# A nanobody against an ASCH domain-containing protein from Rhodobacterales

Target sequence: MAELKDVQARYPGAETFSFGDTPALIADLTALVRSGAKRATCTARVEVEAGQEQMPVIGRRDIALDADGRPALVIETKELVETTWADMPAHMALAEGEDDTLESWKAGHRRYYERKGIFSEDMVLIWERFEVVEEF

Starting nanobody, numbered sequentially along the chain: EVQLVESGGGLVQAGGSLGLSCSASGLINIRWSSGWYRQAPGKQREFVARILWNGITVYADTVKGRFTISRDNAKNTVYLQMNSLKPEDTAVYYCSSFRRYGPEYWGQGTLVTVSS

The two are predicted to dock like this:
């Protein structure tokens, strides 16, 4: 029911994004955020440098789109930490709400970045912690 | 080859109930995300329900309160209990599952027909 243009008017300067890159993954990751299980996400620095992802900014509110491209959530970035895939701390990985171990987080994210052709063990990740401002 | 196999489809009168199951043959890991979709004749496939690794369930609004998804990890099987069935629930029901960031697997479907 929420229209993107109306949400954008309420949150000027917000960027749009989706949690994940396929409809099934977007639906599942969005559900994990709604449930409270997911409160962190990562962005690869090389994707930011290539203009494929926007750099998160502490205090900015952004609009997460669901699998149908409709507004699902507005989040506010609360914390940013740069790390690498190899050095990801367990507590940061687990805050993403997608895995119960660091090992599982590493395996899954390696598959993801290999599929995209950008994986390396020392690849830089921008980890962000966020809070949910609005749900639709 | 590893496959998802649905069963339990059939003909049922409106207001009735039907249980579907989806078993992974071989070694498909259904534990991270599994779900049900349906496709009525002449329509696009639509989401019905999913169950996630931590037990969270998600339902389409059109089935919420009437359908229940569940999973038995020991049997590598996902279930869909359908109650209070309506003629508009008539469709081929497909099971799907994927490991996070891995390929999505689909079953071949089971037909559910709800007579008025």
């Amino acid at each position: 029911m929420a229209e993107l243009k109306d949400v954008q008017a309420r949150y000027p300067g917000a960027e749009t994004f989706s949690f994940g890159d396929t409809p099934a993954l977007i639906a599942d990751l969005t559900a994990l955020v709604r449930s409270g299980a997911k409160r962190a996400t990562c962005t690869a620095r090389v994707e930011v440098e290539a203009g494929q992802e926007q750099m998160p900014v502490i205090g900015r509110r952004d609009i997460a789109l669901d699998a149908d491209g409709r507004p699902a959530l507005v989040i506010e970035t609360k914390e940013l930490v740069e790390t690498t895939w190899a050095d990801m701390p367990a507590h940061m990985a687990l805050a993403e709400g997608e895995d119960d171990t660091l090992e599982s987080w590493k395996a899954g994210h390696r598959r993801y970045y290999e599929r995209k052709g950008i994986f390396s063990e020392d690849m830089v990740l921008i980890w962000e912690r966020f809070e949910v401002v609005e749900e639709f | 080859e590893v496959q998802l196999v649905e069963s339990g489809g059939g003909l049922v009168q409106a207001g009735g109930s039907l249980g579907l199951s989806c078993s992974a043959s071989g070694l498909i890991n259904i534990r991270w995300s599994s779900g049900w979709y349906r496709q009525a004749p002449g329509k696009q496939r639509e989401f019905v329900a999913r169950i996630l690794w931590n037990g969270i369930t998600v339902y389409a609004d059109t089935v919420k309160g009437r359908f229940t998804i569940s999973r038995d990890n020991a049997k590598n099987t996902v279930y869909l209990q359908m109650n209070s069935l309506k003629p508009e629930d008539t469709a081929v029901y497909y099971c799907s599952s994927f490991r996070r960031y891995g390929p999505e697997y689909w079953g071949q479907g089971t037909l559910v027909t709800v007579s008025s």

All structures and binding effects described here came from computation, not experiment.

## Aromatic and aliphatic contacts in CDR2 and CDR3

In the first trial, p.Tyr101Phe scored about level with the parent sequence and was not kept. In CDR3, Tyr101 lay against target Leu25, Gly108, His109 and Tyr112 and hydrogen-bonded to Glu98. Phenylalanine lost that bond and the His109 contact but retained the other packing, suggesting that the ring mattered more than its hydroxyl.

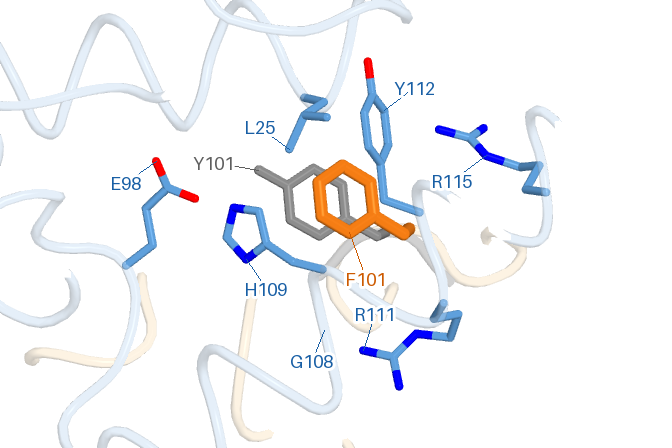
Close-up of p.Tyr101Phe near target Leu25, Glu98 and Tyr112, with the old side chain gray, the new one orange and target residues blue. Only one of the repeated predictions is pictured each time, with dashes for its possible hydrogen bonds; some don't hold up in repeat predictions, and the text doesn't count them.

The CDR2 substitution p.Leu52Phe was expected to give a much weaker binder. Leu52 had rested on the target's helical Asp28 and Leu32, whereas the variant could not be placed reliably. The site may have been sensitive to side-chain shape.

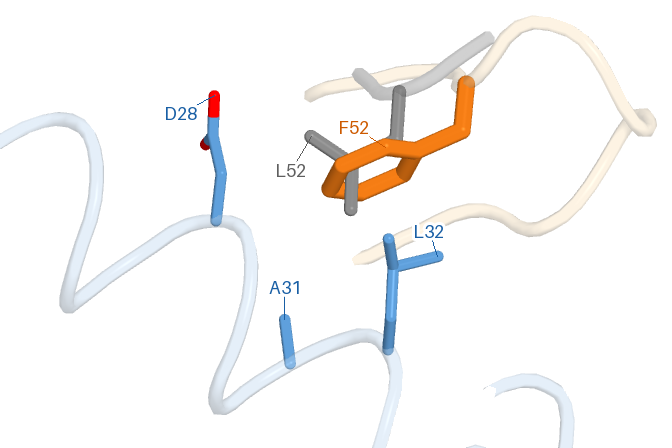
p.Leu52Phe beside target Asp28, Ala31 and Leu32.

The combination p.Trp53Tyr/p.Phe98Trp/p.Arg99Asn/p.Arg100Gln scored far below the parent sequence. The binder's Trp53 had covered the target loop from Gly97 to Asp100, its Phe98 had sat on Ala24, Leu25 and Asp28, and its arginines had reached Arg111 and, from position 100, Asp99. No convincing complex emerged, and no single substitution could be blamed.

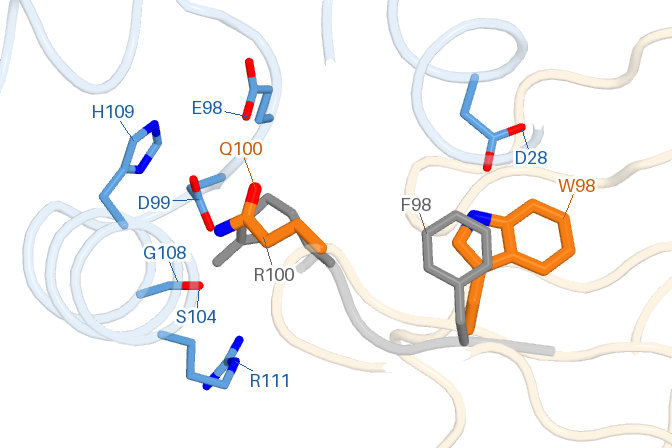
p.Arg100Gln and p.Phe98Trp, overlaid on the parent's pose, near target Asp28, Glu98, Asp99 and Arg111.

With p.Ile56Val/p.Arg100Lys, the nanobody was expected to be a stronger binder, and this became the parent sequence. Valine preserved CDR2's contact with target Ser35. Arg100 had formed a salt bridge with target Asp99 but also brought its charge close to Arg111. Lysine gave up hydrogen bonds to the backbone of target Glu98 and Ser104, yet bridged both Glu98 and Asp99 without that repulsive approach. Better charge placement may have helped, although the substitutions were not tested separately.

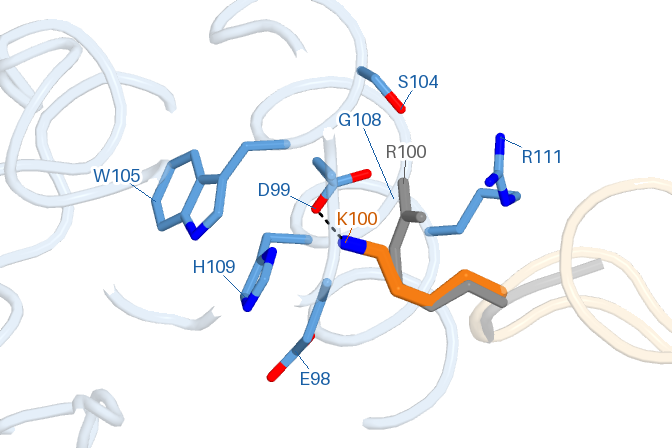
p.Arg100Lys among target Glu98, Asp99, Ser104 and Arg111.

## CDR2 and the helix around target Asp28

On its own, p.Leu52Ile scored far below the new parent sequence. Isoleucine still touched target Asp28 and Leu32, but the binder's Trp32, in CDR1, came away from Leu25, Asp28 and Leu29. New contacts also appeared, including a salt bridge from binder Arg31 to target Asp100. Branching nearer the backbone may have disturbed the neighboring loops, but the contacts did not clearly explain so large a drop.

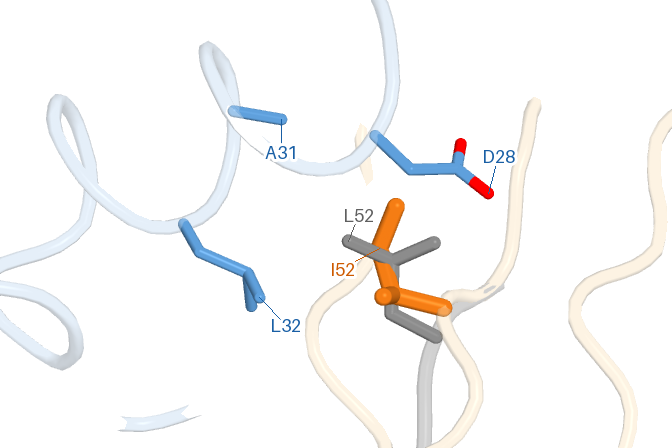
p.Leu52Ile against target Asp28, Ala31 and Leu32.

A much weaker binder was also expected from p.Asn54Asp/p.Glu104Asp, which yielded no dependable pose. Binder Asn54 had only grazed target Leu32 and Ala37, and binder Glu104 had scarcely reached Ala24. Added negative charge could be unwelcome on this acidic surface, but such marginal contacts left the result unexplained.

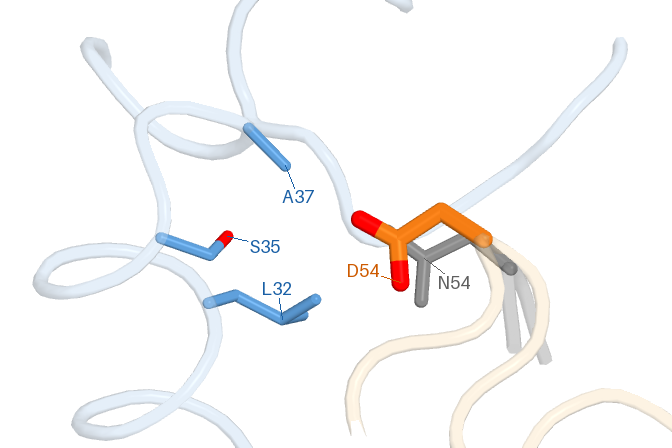
p.Asn54Asp near target Leu32, Ser35 and Ala37.

The pair p.Arg50Gly/p.Lys100Asn scored well below the parent sequence, a large loss. Glycine removed CDR2's salt bridge to target Asp28, while asparagine replaced the bridges to Glu98 and Asp99 with hydrogen bonds. The nanobody shifted, and its Trp32 left the helix. Leaving Asp28 without its countercharge was a plausible cost, though this trial did not isolate it.

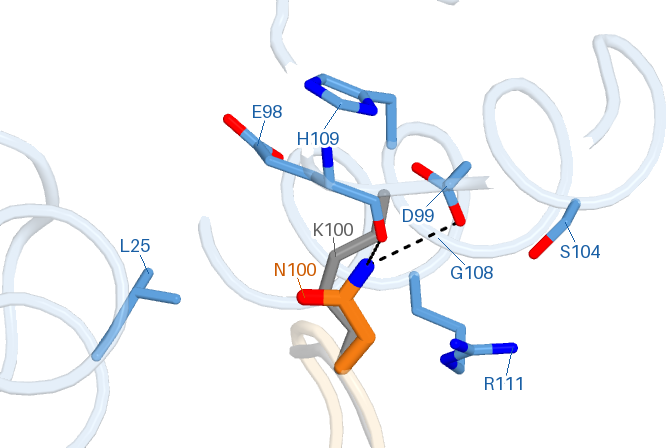
p.Lys100Asn near target Glu98, Asp99 and Arg111.

Next, p.Leu52Thr was expected to make a far weaker binder. Leucine's packing against target Asp28 and Leu32 gave way to an uncertain pose. Threonine is smaller and more polar, and probably covered this patch poorly.

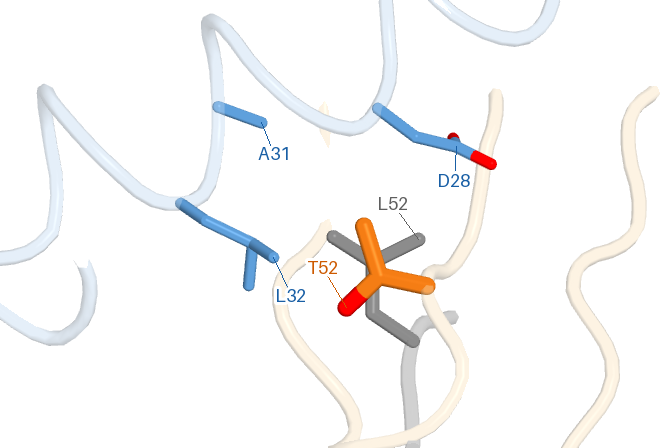
p.Leu52Thr beside target Asp28, Ala31 and Leu32.

## The loops spanning the helices and the acidic patch

In CDR3, p.Lys100Arg/p.Glu104Arg scored far below the parent sequence. Arg100 kept lysine's salt bridges to target Glu98 and Asp99 and added packing on Leu25, while binder Arg104 found no lasting partner. Binder Trp32 again lost the helix. The extra positive charge thus bought no additional salt bridge.

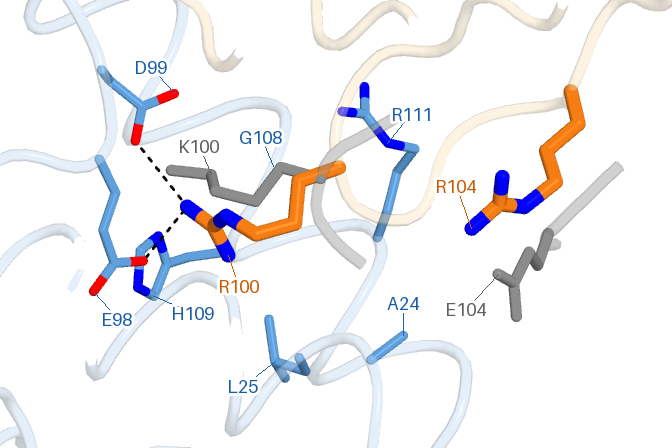
p.Lys100Arg/p.Glu104Arg with target Ala24, Leu25, Glu98 and Asp99.

The trial of p.Trp32Phe/p.Leu52Ile gave what was expected to be a much weaker binder. Ile52 held leucine's contacts, but Phe32 made no consistent contact where tryptophan had packed on the helix and bonded to the backbone of target Glu98. Binder Trp53 moved toward target Asp28 and Leu29, giving up Gly97 and Asp99. It may have been filling vacated space at the expense of its hold on the loop.

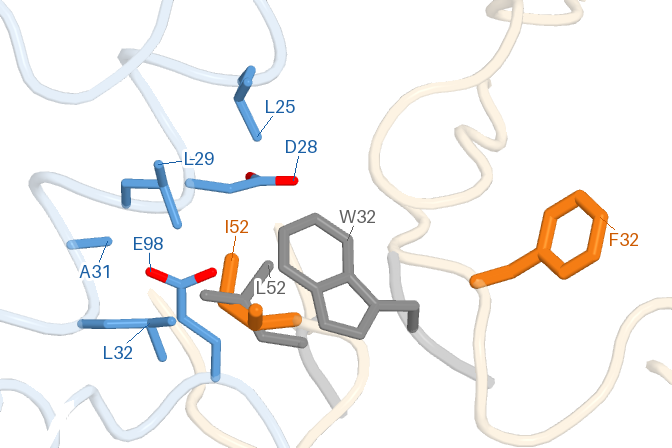
p.Leu52Ile and p.Trp32Phe near target Leu25, Asp28, Leu29, Leu32 and Glu98.

Reworking CDR2 with p.Leu52Phe/p.Trp53Lys/p.Asn54Leu/p.Val56Trp scored far below the parent sequence, with no credible docking. It removed the tryptophan over the target's acidic loop and put bulky rings where smaller side chains had met Leu32 and Ser35. Phe52 had already been poorly tolerated alone, so little could be learned about the others.

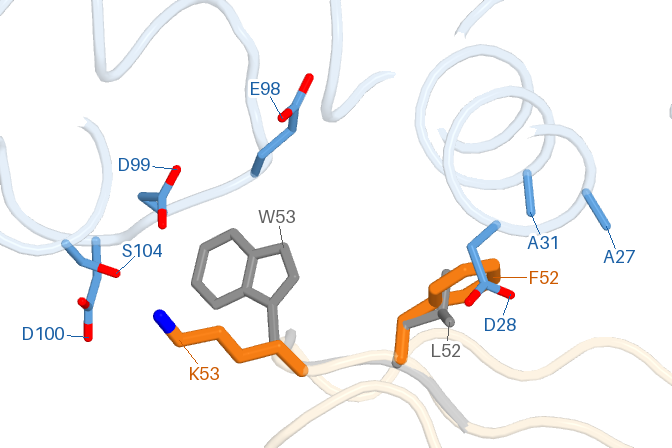
p.Trp53Lys and p.Leu52Phe, overlaid on the parent's pose, near target Asp28, Glu98, Asp99 and Asp100.

For p.Ser33Arg/p.Trp53Phe/p.Arg99Tyr/p.Tyr101Asn, the expectation was again a far weaker binder. No reliable pose was found. The substitutions removed the serine hydroxyl bonded to target Asp28, the indole bonded to the Gly97 backbone and the ring lying between Leu25 and Tyr112. Any relief from removing binder Arg99's charge near target Arg111 was presumably outweighed.

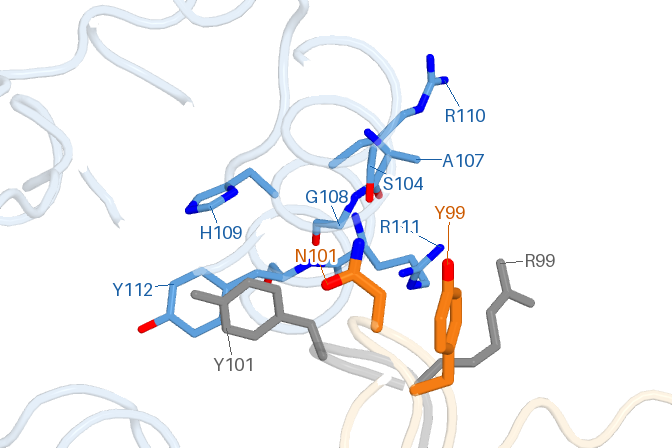
p.Tyr101Asn and p.Arg99Tyr, overlaid on the parent's pose, near target Gly108, His109, Arg111 and Tyr112.

Another trial, p.Ser33Ile/p.Leu52Arg/p.Trp53Tyr/p.Phe98Leu, scored far below the parent sequence and left the binding mode unresolved. Isoleucine could not reproduce serine's bond to target Asp28, arginine brought charge to the contact with Leu32, and smaller residues replaced those on the acidic loop and on Ala24 and Leu25. Their individual costs could not be separated.

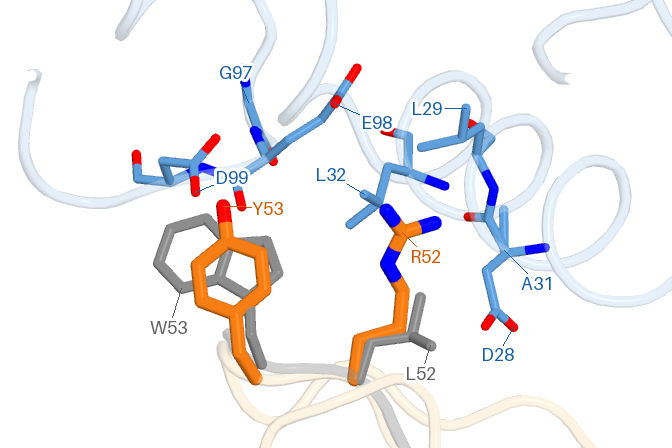
p.Trp53Tyr and p.Leu52Arg, overlaid on the parent's pose, near target Asp28, Leu32, Gly97 and Glu98.

## The surface around target Glu98 and Leu25

The substitutions p.Arg99Gln/p.Lys100Arg scored below the parent sequence. Glutamine packed on target Arg111 without the former like-charge approach, and Arg100 retained the bridges to Glu98 and Asp99, although binder Trp32 lost its helix packing. These contacts looked reasonable and did not readily explain the decline.

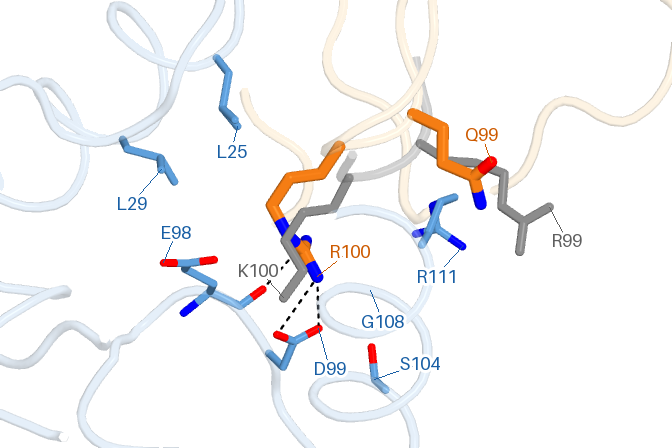
p.Lys100Arg and p.Arg99Gln near target Glu98, Asp99 and Arg111.

The single substitution p.Lys100Leu was expected to produce a stronger binder and was carried forward. Leucine abandoned the salt bridges to target Glu98 and Asp99 and packed against Asp28 and Glu98. Binder Arg31 now paired with target Asp100, Val56 reached Leu32, and Arg99 bonded to target Ser104. Nonpolar packing apparently served better than ion pairs, which carry a desolvation cost. Binder Trp32 left the helix here too, so its departure alone could not account for the earlier declines.

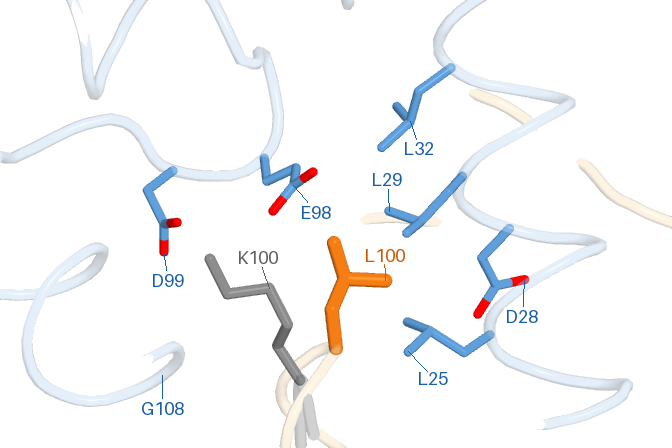
p.Lys100Leu among target Leu25, Asp28, Leu29 and Glu98.

On that background, p.Arg31Ile/p.Trp32Phe/p.Leu52Ile/p.Phe98Met scored above the parent sequence and was kept. Ile31 relinquished the bridge to target Asp100, but Phe32 packed on Asp28 and Glu98, where Trp32 had ceased to make steady contact. Ile52 maintained leucine's packing, and flexible Met98 settled on target Ala24 and Leu25, whereas Phe98 had only brushed Asp28. Binder Ser33 and Trp53 regained their hydrogen bonds to Asp28 and Gly97. Phe32 and Ile52 had fared badly together earlier, so their effect seemed to depend on the surrounding residues, and no one substitution could take the credit.

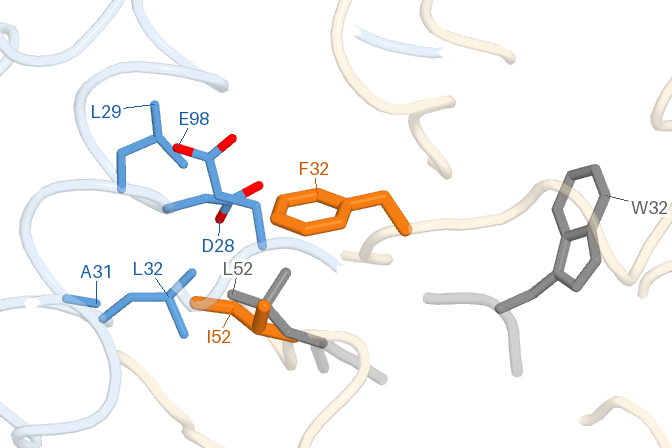
p.Leu52Ile and p.Trp32Phe near target Asp28, Leu29, Leu32 and Glu98.

## The interface as a whole

This last variant was the best overall, scoring far above the starting nanobody with a confidently modelled interface. Relative to the start, it carried p.Arg31Ile/p.Trp32Phe/p.Leu52Ile/p.Ile56Val/p.Phe98Met/p.Arg100Leu.

Final sequence: EVQLVESGGGLVQAGGSLGLSCSASGLINIIFSSGWYRQAPGKQREFVARIIWNGVTVYADTVKGRFTISRDNAKNTVYLQMNSLKPEDTAVYYCSSMRLYGPEYWGQGTLVTVSS

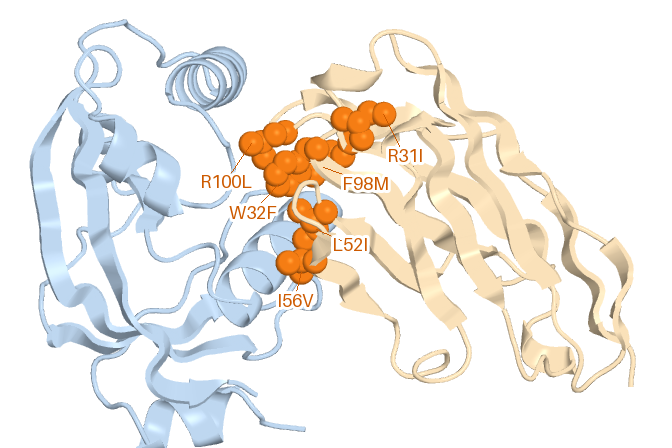
The final complex, with the target pale blue, the nanobody pale orange and side chains differing from the start as orange spheres.

The predictions favored a binder that surrounded target Asp28 with polar partners, a salt bridge from Arg50 and a hydrogen bond from Ser33, while covering the rest of that helix with nonpolar side chains. In the best design these were binder Met98 on Ala24 and Leu25, Ile52 on Leu32, and Val56 on Ala31 and Ser35. They also favored retaining Trp53 over the acidic loop, bonded to the Gly97 backbone, and an aromatic ring at binder position 101 between target Leu25 and Tyr112, with the hydroxyl optional.

Despite the nearby acids, leucine was preferred to lysine at binder position 100, packing on target Glu98 alongside Phe32. The changes to avoid were phenylalanine or threonine at position 52, Ile52 or Phe32 without the accompanying changes in CDR1 and CDR3, and combinations that removed Arg50, Ser33 or Trp53, although those residues were never replaced alone.